User: The target is an Immunity protein 63 domain-containing protein from Acinetobacter, and the binder is an antibody Fv with a heavy and a light chain, each numbered sequentially.
Target sequence: MLTFSEIQAKVDQICEKIGLEKKRVWPAVQNDGAPYVLIHENKYWYISEERGEVVFEKTTKDFEELLYWIMDDFISSYSFDFELKNRTRGQDFRRIAFSKQIELFGLINDEWKVKKENKIKKVLEIAPFVDI
Starting binder: VH: QVQLVQSGAEVKKPGASVKVSCKASGYTFTSFLIHWVRQAPGQGLEWMGWISPSNGDTNYTQMFQGRVTMTRDTSISTAYMEVSRLRSDDTAVYYCARTNKRMYYSITLDVWGKGTTVTVSS VL: QSALTQPPSASGSPGQSVTISCTGTSSDGGSLGLASWYQQHPGKAPKLMIYEVSKRPSGVPDRFSGSKSGNTASLTVSGLQAEDEADYYCSSYAGGYNLVFGGGTKLTVL

Structure prediction before any mutation:
């Protein structure tokens, strides 16, 4: 199991590699929905809480899976902000946001890019783009 | 603490206008959309439209085109919804609600104001 | 324009299970997408109970569950309790940040 400081260092390395502003990986609840990481019971725990309620809770023994979750949150947050500031009127917001996510994951490695593309593909099968 | 605080109840006459405020706190106001939803007495939820606080862009349901205006003031993290030419059937509770950014794959309203009762009577 | 169809009412006895349906009916891509469910008690704002078809926010008991089959989403409330008596609304993404709500289902606990 990696230590919290080792997790932060790996995340910082990835952020630097892809040109994203370095962001704190939280070691404790922030109660504003920002995810945080706990290390106990020989697992990594990745939890989001808002207003005293858990929004999600995920666990893994695999450090690479934890890093993917952390970077997915950072990349998604950035990509959503990017779309809001660069909107094309009459276009589904997910077009710009998904494209930016795929671009940033691609700068990390091909495996994570494909993983995100597959998730996006499944989402679009259920909820196709609607330009209005 | 993430919350939306709405202005108080209003009583209006037909033909008047009403402007409801919705003040956000505990999060970055310009990073999320604000939706407005109304509910007439004994009726279901009726989606009215949304506003993007970052650039002021809006979209309204067809029923409200020409009668509703949604605005915001980013300096005080406040969204506004105004309905003009009020009719008695505009009597309703008007809610503001925030888009949950963790539901990125869809639009879901996770934080709601308590609602503002608007009564239109002669 | 698409609409989401819900039964107007549903009922069950304490301890039983009830399922509320939500069916998409539009040709404009208004097939049911990643459905959400809201609970509303009288005089209160709606509360998000289920998002992305089947996920629960924290604080929502696991006796509330969501599912989807084809163009129909379902909210199942198991182990009914008196406090579950409320109105329930489904909602879906309607493109361009637009939302649509179902007409609502009044759940009565007998």
Structures and binding outcomes alike are computed predictions here, not measurements. Trial 1 makes two swaps in the light chain, Ser58 to Ala in CDR-L2 and Tyr93 to Trp in CDR-L3. How does the pair fare?

Advisor: With light Ser58 to Ala and Tyr93 to Trp, the design outperforms the starting binder in silico, so both swaps carry forward. Light Ser58 hydrogen-bonds to the backbone of target Val54 and rests against Glu53; Ala58 keeps only the Glu53 contact. Light Tyr93 hydrogen-bonds to target Asp92 and lies against Asp92, Phe93 and Arg94, whereas Trp93 gives up the hydrogen bond and stays against Phe93 and Arg94. A plausible reason is that the larger aromatic ring suits Phe93 and Arg94, but the two swaps come together, so neither can be credited alone.

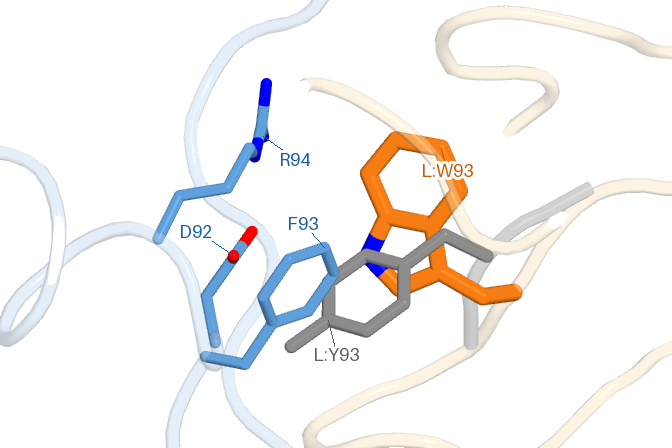
Light Tyr93 to Trp, with the old side chain in gray, the new one in orange and target residues Asp92, Phe93 and Arg94 in blue; the old binder is laid onto the new pose. Only one of the repeated predictions is pictured each time, with dashes for its possible hydrogen bonds; the text counts only contacts that most of the models share.

User: Trial 2 turns to the heavy chain: Asn59 to Tyr, beside CDR-H2, and Arg102 to Tyr in CDR-H3. What happens?

Advisor: Heavy Asn59 to Tyr with Arg102 to Tyr underperforms the incumbent in silico, and neither is kept. Asn59 hydrogen-bonds to target Arg89, while Tyr59 has only marginal contact with it. Arg102 forms a salt bridge with target Asp73 and lies along Ala34 and Pro35; Tyr102 shifts to Gly33. Tyrosine carries no positive charge to pair with Asp73, which may explain part of the decline, though the trial can't separate the two swaps.

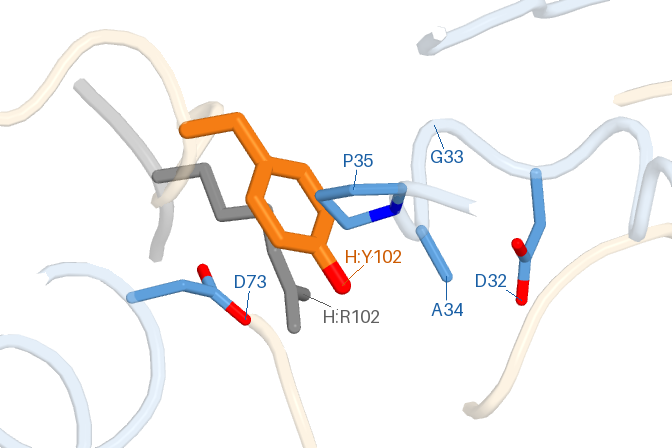
Heavy Arg102 to Tyr, drawn with target residues Asp32, Gly33, Ala34, Pro35 and Asp73.

User: Trial 3 places larger side chains in two first loops: heavy Ser31 to Trp in CDR-H1 and light Gly29 to Met in CDR-L1. Does the added bulk find a use?

Advisor: Heavy Ser31 to Trp plus light Gly29 to Met is predicted to destabilize the complex by a wide margin, so the incumbent stands. Before the swaps, heavy Ser31 is only marginally in reach of target Asp81, and light Gly29 of Ile132. Afterwards the model can't place either new side chain with confidence. The contacts therefore don't explain the size of the loss, or say which swap causes it.

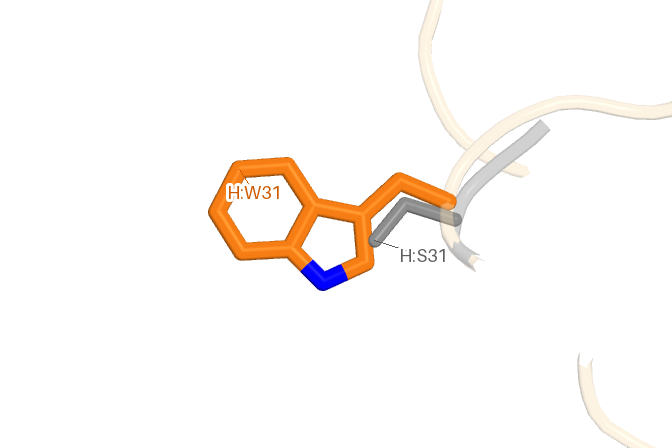
Heavy Ser31 to Trp, with the variant laid onto the earlier design's pose and no target residue close enough to be drawn.

User: Trial 4 puts two tryptophans in the light chain, Ala58 to Trp in CDR-L2 and Gly95 to Trp in CDR-L3. What do they do?

Advisor: The pair, light Ala58 to Trp and Gly95 to Trp, falls far behind the incumbent in silico and is dropped. Both rings do make contact: Trp58 touches target Glu53 and hydrogen-bonds to it, and Trp95 reaches Arg89, Gly90 and Ile132. Elsewhere, light Gly96 loses its backbone-to-backbone hydrogen bond with target Gln91, and light Tyr97 loses its hydrogen bond to Glu83. The likely lesson is that bulk here costs more in neighboring polar contacts than it earns, although the two tryptophans aren't tested apart.

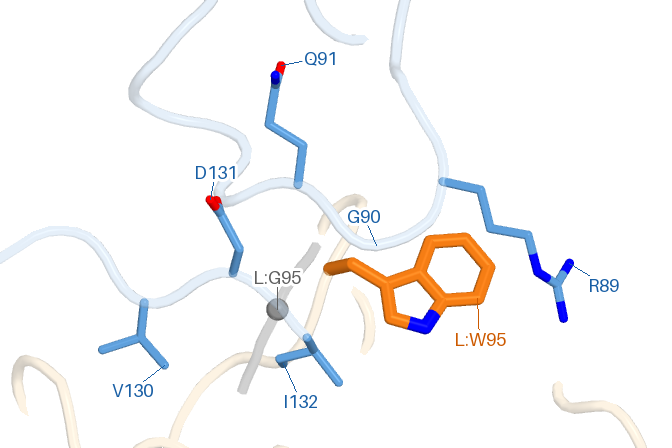
Light Gly95 to Trp, drawn with target residues Arg89, Gly90, Gln91, Val130, Asp131 and Ile132.

User: Trial 5 combines heavy Ser31 to Asn in CDR-H1 with light Ala58 to Pro in CDR-L2. Where does that land?

Advisor: Heavy Ser31 to Asn with light Ala58 to Pro underperforms in silico, and the incumbent is unchanged. Asn31 trades a marginal approach to target Asp81 for an equally marginal one to Asp32. Pro58 keeps the contact with Glu53 and adds Val55. Heavy Tyr104 loses its contact with target Ser77, but these modest shifts don't clearly account for the result.

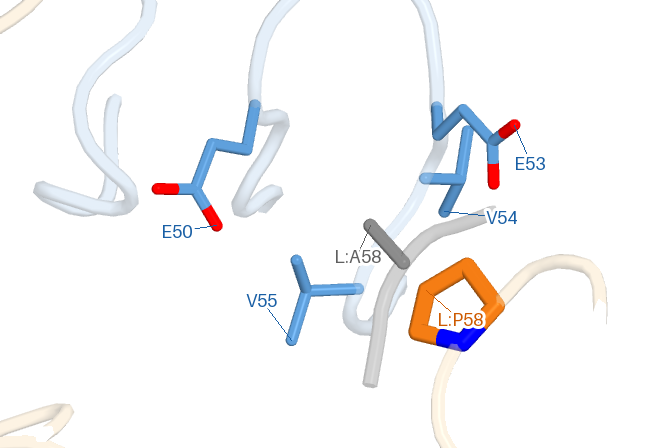
Light Ala58 to Pro, drawn with target residues Glu50, Glu53, Val54 and Val55.

User: Trial 6 tries two light-chain tyrosines, Leu34 to Tyr in CDR-L1 and Ala58 to Tyr in CDR-L2. Better or worse?

Advisor: Light Leu34 to Tyr and Ala58 to Tyr together are predicted to destabilize the complex relative to the incumbent, so both are set aside. On contacts alone one might expect the opposite. Leu34 sits against target Ile126 and Ala127, and Tyr34 adds Val123; Ala58 touches Glu53, and Tyr58 adds Val54. Nothing in the contact pattern explains the decline, a reminder that more contact isn't always a better predicted fit.

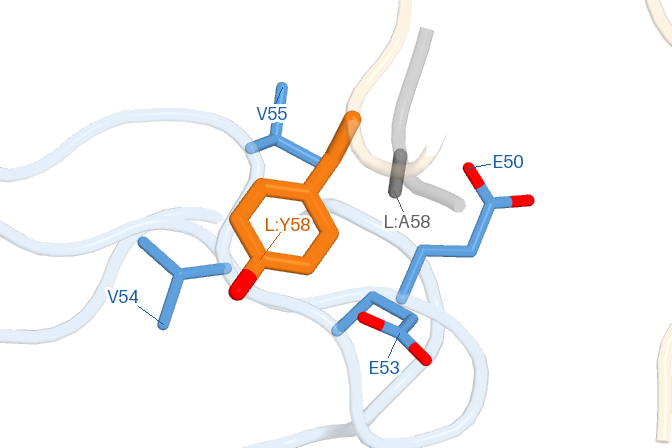
Light Ala58 to Tyr, drawn with target residues Glu50, Glu53, Val54 and Val55.

User: Trial 7 is a single swap, light Tyr97 to Arg in CDR-L3. What does a positive charge do there?

Advisor: Light Tyr97 to Arg outperforms the incumbent in silico and becomes part of it. Tyr97 hydrogen-bonds to target Glu83 and lies against Leu84, Arg87 and Phe93. Arg97 replaces that hydrogen bond with a salt bridge to Glu83, adds a hydrogen bond to the backbone of Phe80, and keeps Leu84 and Phe93 while leaving Arg87. Pairing opposite charges at Glu83 is the likely benefit, and with only one swap made, the gain belongs to this position.

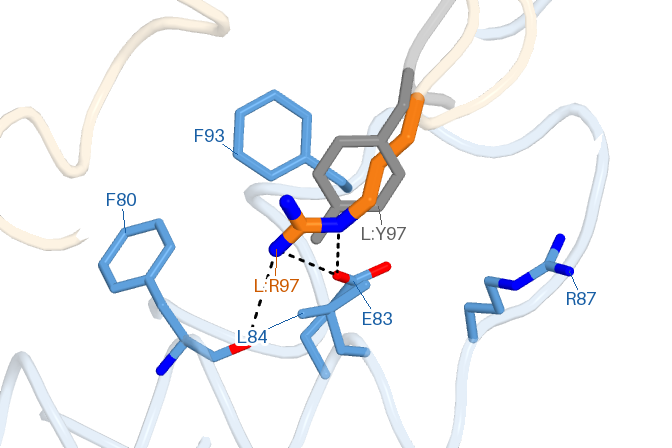
Light Tyr97 to Arg, drawn with target residues Phe80, Glu83, Leu84, Arg87 and Phe93.

User: Trial 8 stays in CDR-L3, with light Trp93 to Gln and Gly96 to Phe. How does the loop take it?

Advisor: Light Trp93 to Gln with Gly96 to Phe drops far below the incumbent in silico, and neither is carried on. Gln93 gains a hydrogen bond to target Asp92 and still touches Phe93, but loses Arg94. Phe96 lies against Arg87 and Arg89, where Gly96 has only slight contacts nearby. Losing the broad aromatic surface at 93 may matter, yet Phe96 could be equally to blame.

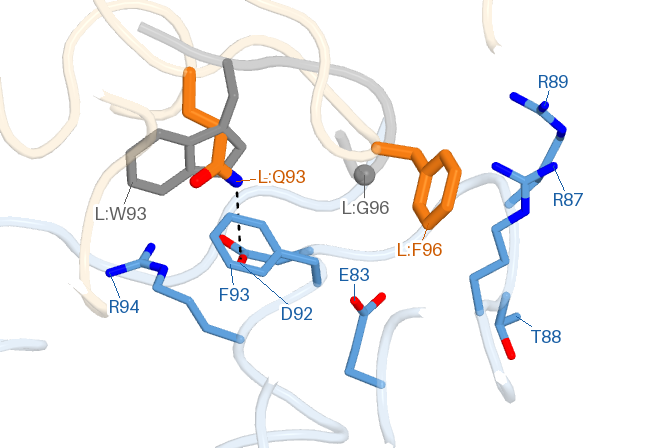
Light Trp93 to Gln and Gly96 to Phe, drawn with target residues Glu83, Arg87, Thr88, Arg89, Asp92, Phe93 and Arg94.

User: Trial 9 returns to CDR-L1 with light Gly29 to Asn alone. Any effect?

Advisor: Light Gly29 to Asn performs on a par with the incumbent in silico, so Gly29 stays. Neither residue holds a steady contact with the target, which fits the flat result: a small polar side chain here has little to act on.

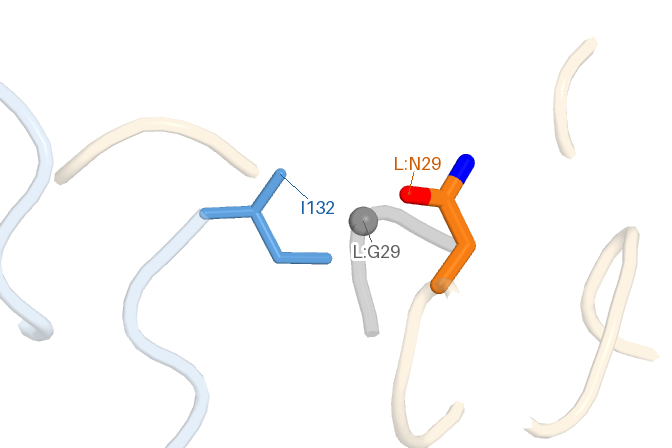
Light Gly29 to Asn, drawn with target residue Ile132.

User: Trial 10 changes two CDR-H3 residues, heavy Arg102 to His and Tyr104 to Ile. What follows?

Advisor: Heavy Arg102 to His plus Tyr104 to Ile underperforms the incumbent in silico and is rejected. Arg102 again starts with its salt bridge to target Asp73 and its contacts with Ala34 and Pro35; His102 rests only on Gly33. Tyr104 hydrogen-bonds to Asp73 and covers Ser76, Ser77 and Phe80, while Ile104 keeps just Phe80. Both swaps remove a polar link to Asp73, a reasonable explanation for the pair but not for either one alone.

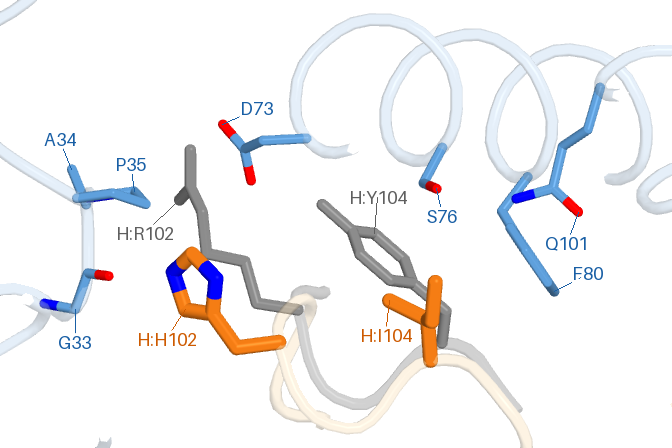
Heavy Arg102 to His and Tyr104 to Ile, drawn with target residues Gly33, Ala34, Pro35, Asp73, Ser76, Phe80 and Gln101.

User: Trial 11 pairs heavy Val111 to Asp in CDR-H3 with light Gly96 to Asn in CDR-L3. What comes of it?

Advisor: Heavy Val111 to Asp and light Gly96 to Asn are together predicted to stabilize the complex relative to the incumbent, and both carry forward. Val111 has only marginal contact with target Arg51; Asp111 forms a salt bridge with it. Light Asn96 hydrogen-bonds to Arg87 and to the backbone of Thr88, Gly90 and Gln91, where Gly96 had only slight contacts. The new charge pair and hydrogen bonds both plausibly help, in shares this trial can't divide.

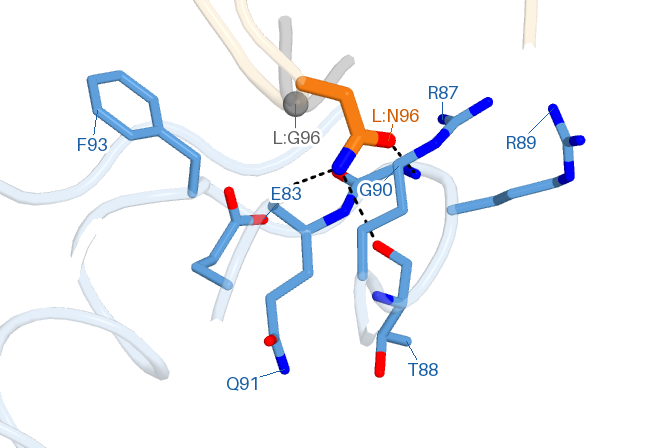
Light Gly96 to Asn, drawn with target residues Glu83, Arg87, Thr88, Arg89, Gly90, Gln91 and Phe93.

User: Trial 12 tests light Ala58 to His in CDR-L2 by itself. Does it help?

Advisor: Light Ala58 to His underperforms the incumbent in silico, so Ala58 remains. Ala58 touches target Glu50 and Glu53; His58 hydrogen-bonds to Glu53 but leaves Glu50. Heavy Arg98 even gains a salt bridge with Glu50, so the contacts don't readily explain the loss. It does belong to this swap alone.

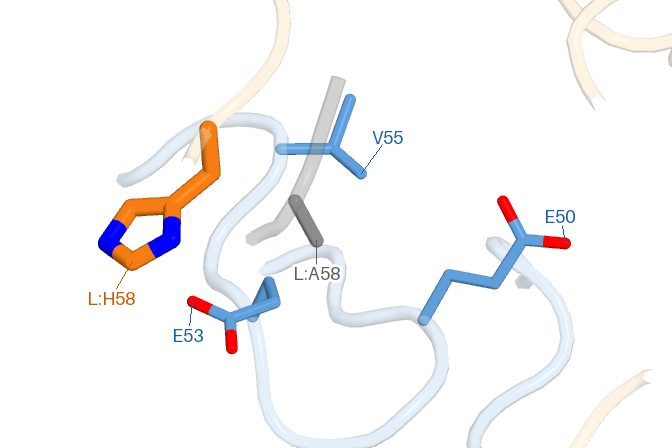
Light Ala58 to His, drawn with target residues Glu50, Glu53 and Val55.

User: Trial 13 is light Asp28 to Tyr in CDR-L1. Does an aromatic ring matter there?

Advisor: Light Asp28 to Tyr leaves the predicted binding essentially level with the incumbent, and Asp28 is retained. Asp28 makes only marginal contact with target Pro128, and Tyr28 an equally marginal one with Ile132. The position seems too peripheral for the change in side chain to count for much.

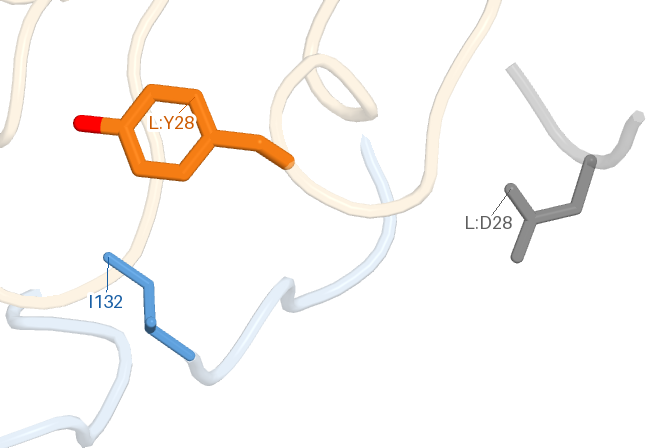
Light Asp28 to Tyr, drawn with target residue Ile132, the old binder laid onto the new pose.

User: Trial 14 swaps heavy Asp57 to Ile in CDR-H2 and Arg102 to His in CDR-H3. And this one?

Advisor: Heavy Asp57 to Ile with Arg102 to His is predicted to destabilize the complex compared with the incumbent, which keeps its place. Asp57 forms salt bridges with target Arg87 and Arg89; Ile57 makes only slight contact with Leu84 and Lys85. His102 hydrogen-bonds to the backbone of Gly33 but loses the salt bridge to Asp73. The loss of charge pairing at both sites is the probable cause, with no way to weigh one against the other.

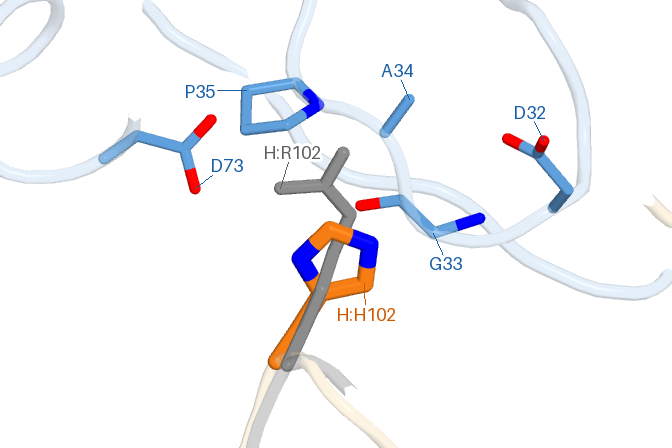
Heavy Arg102 to His, drawn with target residues Asp32, Gly33, Ala34, Pro35 and Asp73.

User: Which design is best overall, and what does it carry?

Advisor: The best is the incumbent from trial 11, which outperforms the starting binder by a large margin in silico. It carries heavy Val111 to Asp and light Ser58 to Ala, Tyr93 to Trp, Gly96 to Asn and Tyr97 to Arg.
Best design: VH: QVQLVQSGAEVKKPGASVKVSCKASGYTFTSFLIHWVRQAPGQGLEWMGWISPSNGDTNYTQMFQGRVTMTRDTSISTAYMEVSRLRSDDTAVYYCARTNKRMYYSITLDDWGKGTTVTVSS VL: QSALTQPPSASGSPGQSVTISCTGTSSDGGSLGLASWYQQHPGKAPKLMIYEVSKRPAGVPDRFSGSKSGNTASLTVSGLQAEDEADYYCSSWAGNRNLVFGGGTKLTVL

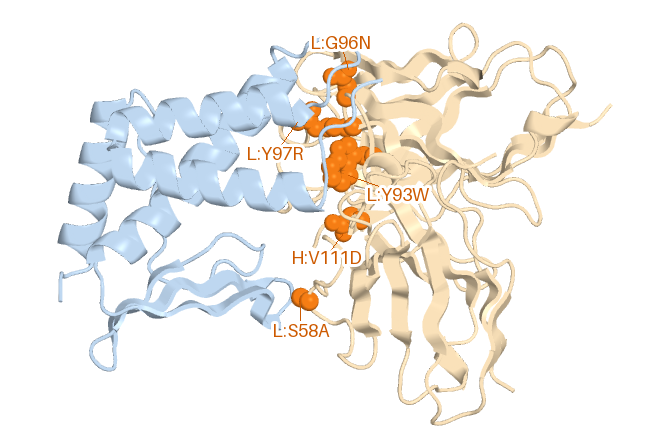
The whole final complex, with the target in pale blue, the binder in pale orange and the side chains that differ from the start as orange spheres.

User: So what does this target want from a binder?

Advisor: The predictions favor charge pairing around a hydrophobic and aromatic center. The target's Arg87 and Arg89 call for a negative side chain, supplied by heavy Asp57, and Arg51 for another, supplied by heavy Asp111. Target Asp73 and Glu83 favor positive partners, heavy Arg102 and light Arg97. Only the light Arg97 gain is isolated; every replacement of heavy Arg102 loses, but always alongside another swap.

Around target Phe93, a broad aromatic at light 93 looks favorable, and heavy Tyr104 suits the Asp73 to Phe80 stretch by combining a ring with a hydrogen bond. At light 96, a small polar Asn fits the Arg87 to Gln91 loop, whereas Phe appears in a trial that fares far worse. Light 58 is best left as Ala: Trp, Pro, Tyr and His all lose, though only His is tested alone.

What to avoid is bulk in the light-chain loops where small residues sit, such as Gly95, and any swap that strips a charge from its partner. Light 28 and, for Asn at least, light 29 offer little leverage, so effort is better spent on the charged and aromatic positions.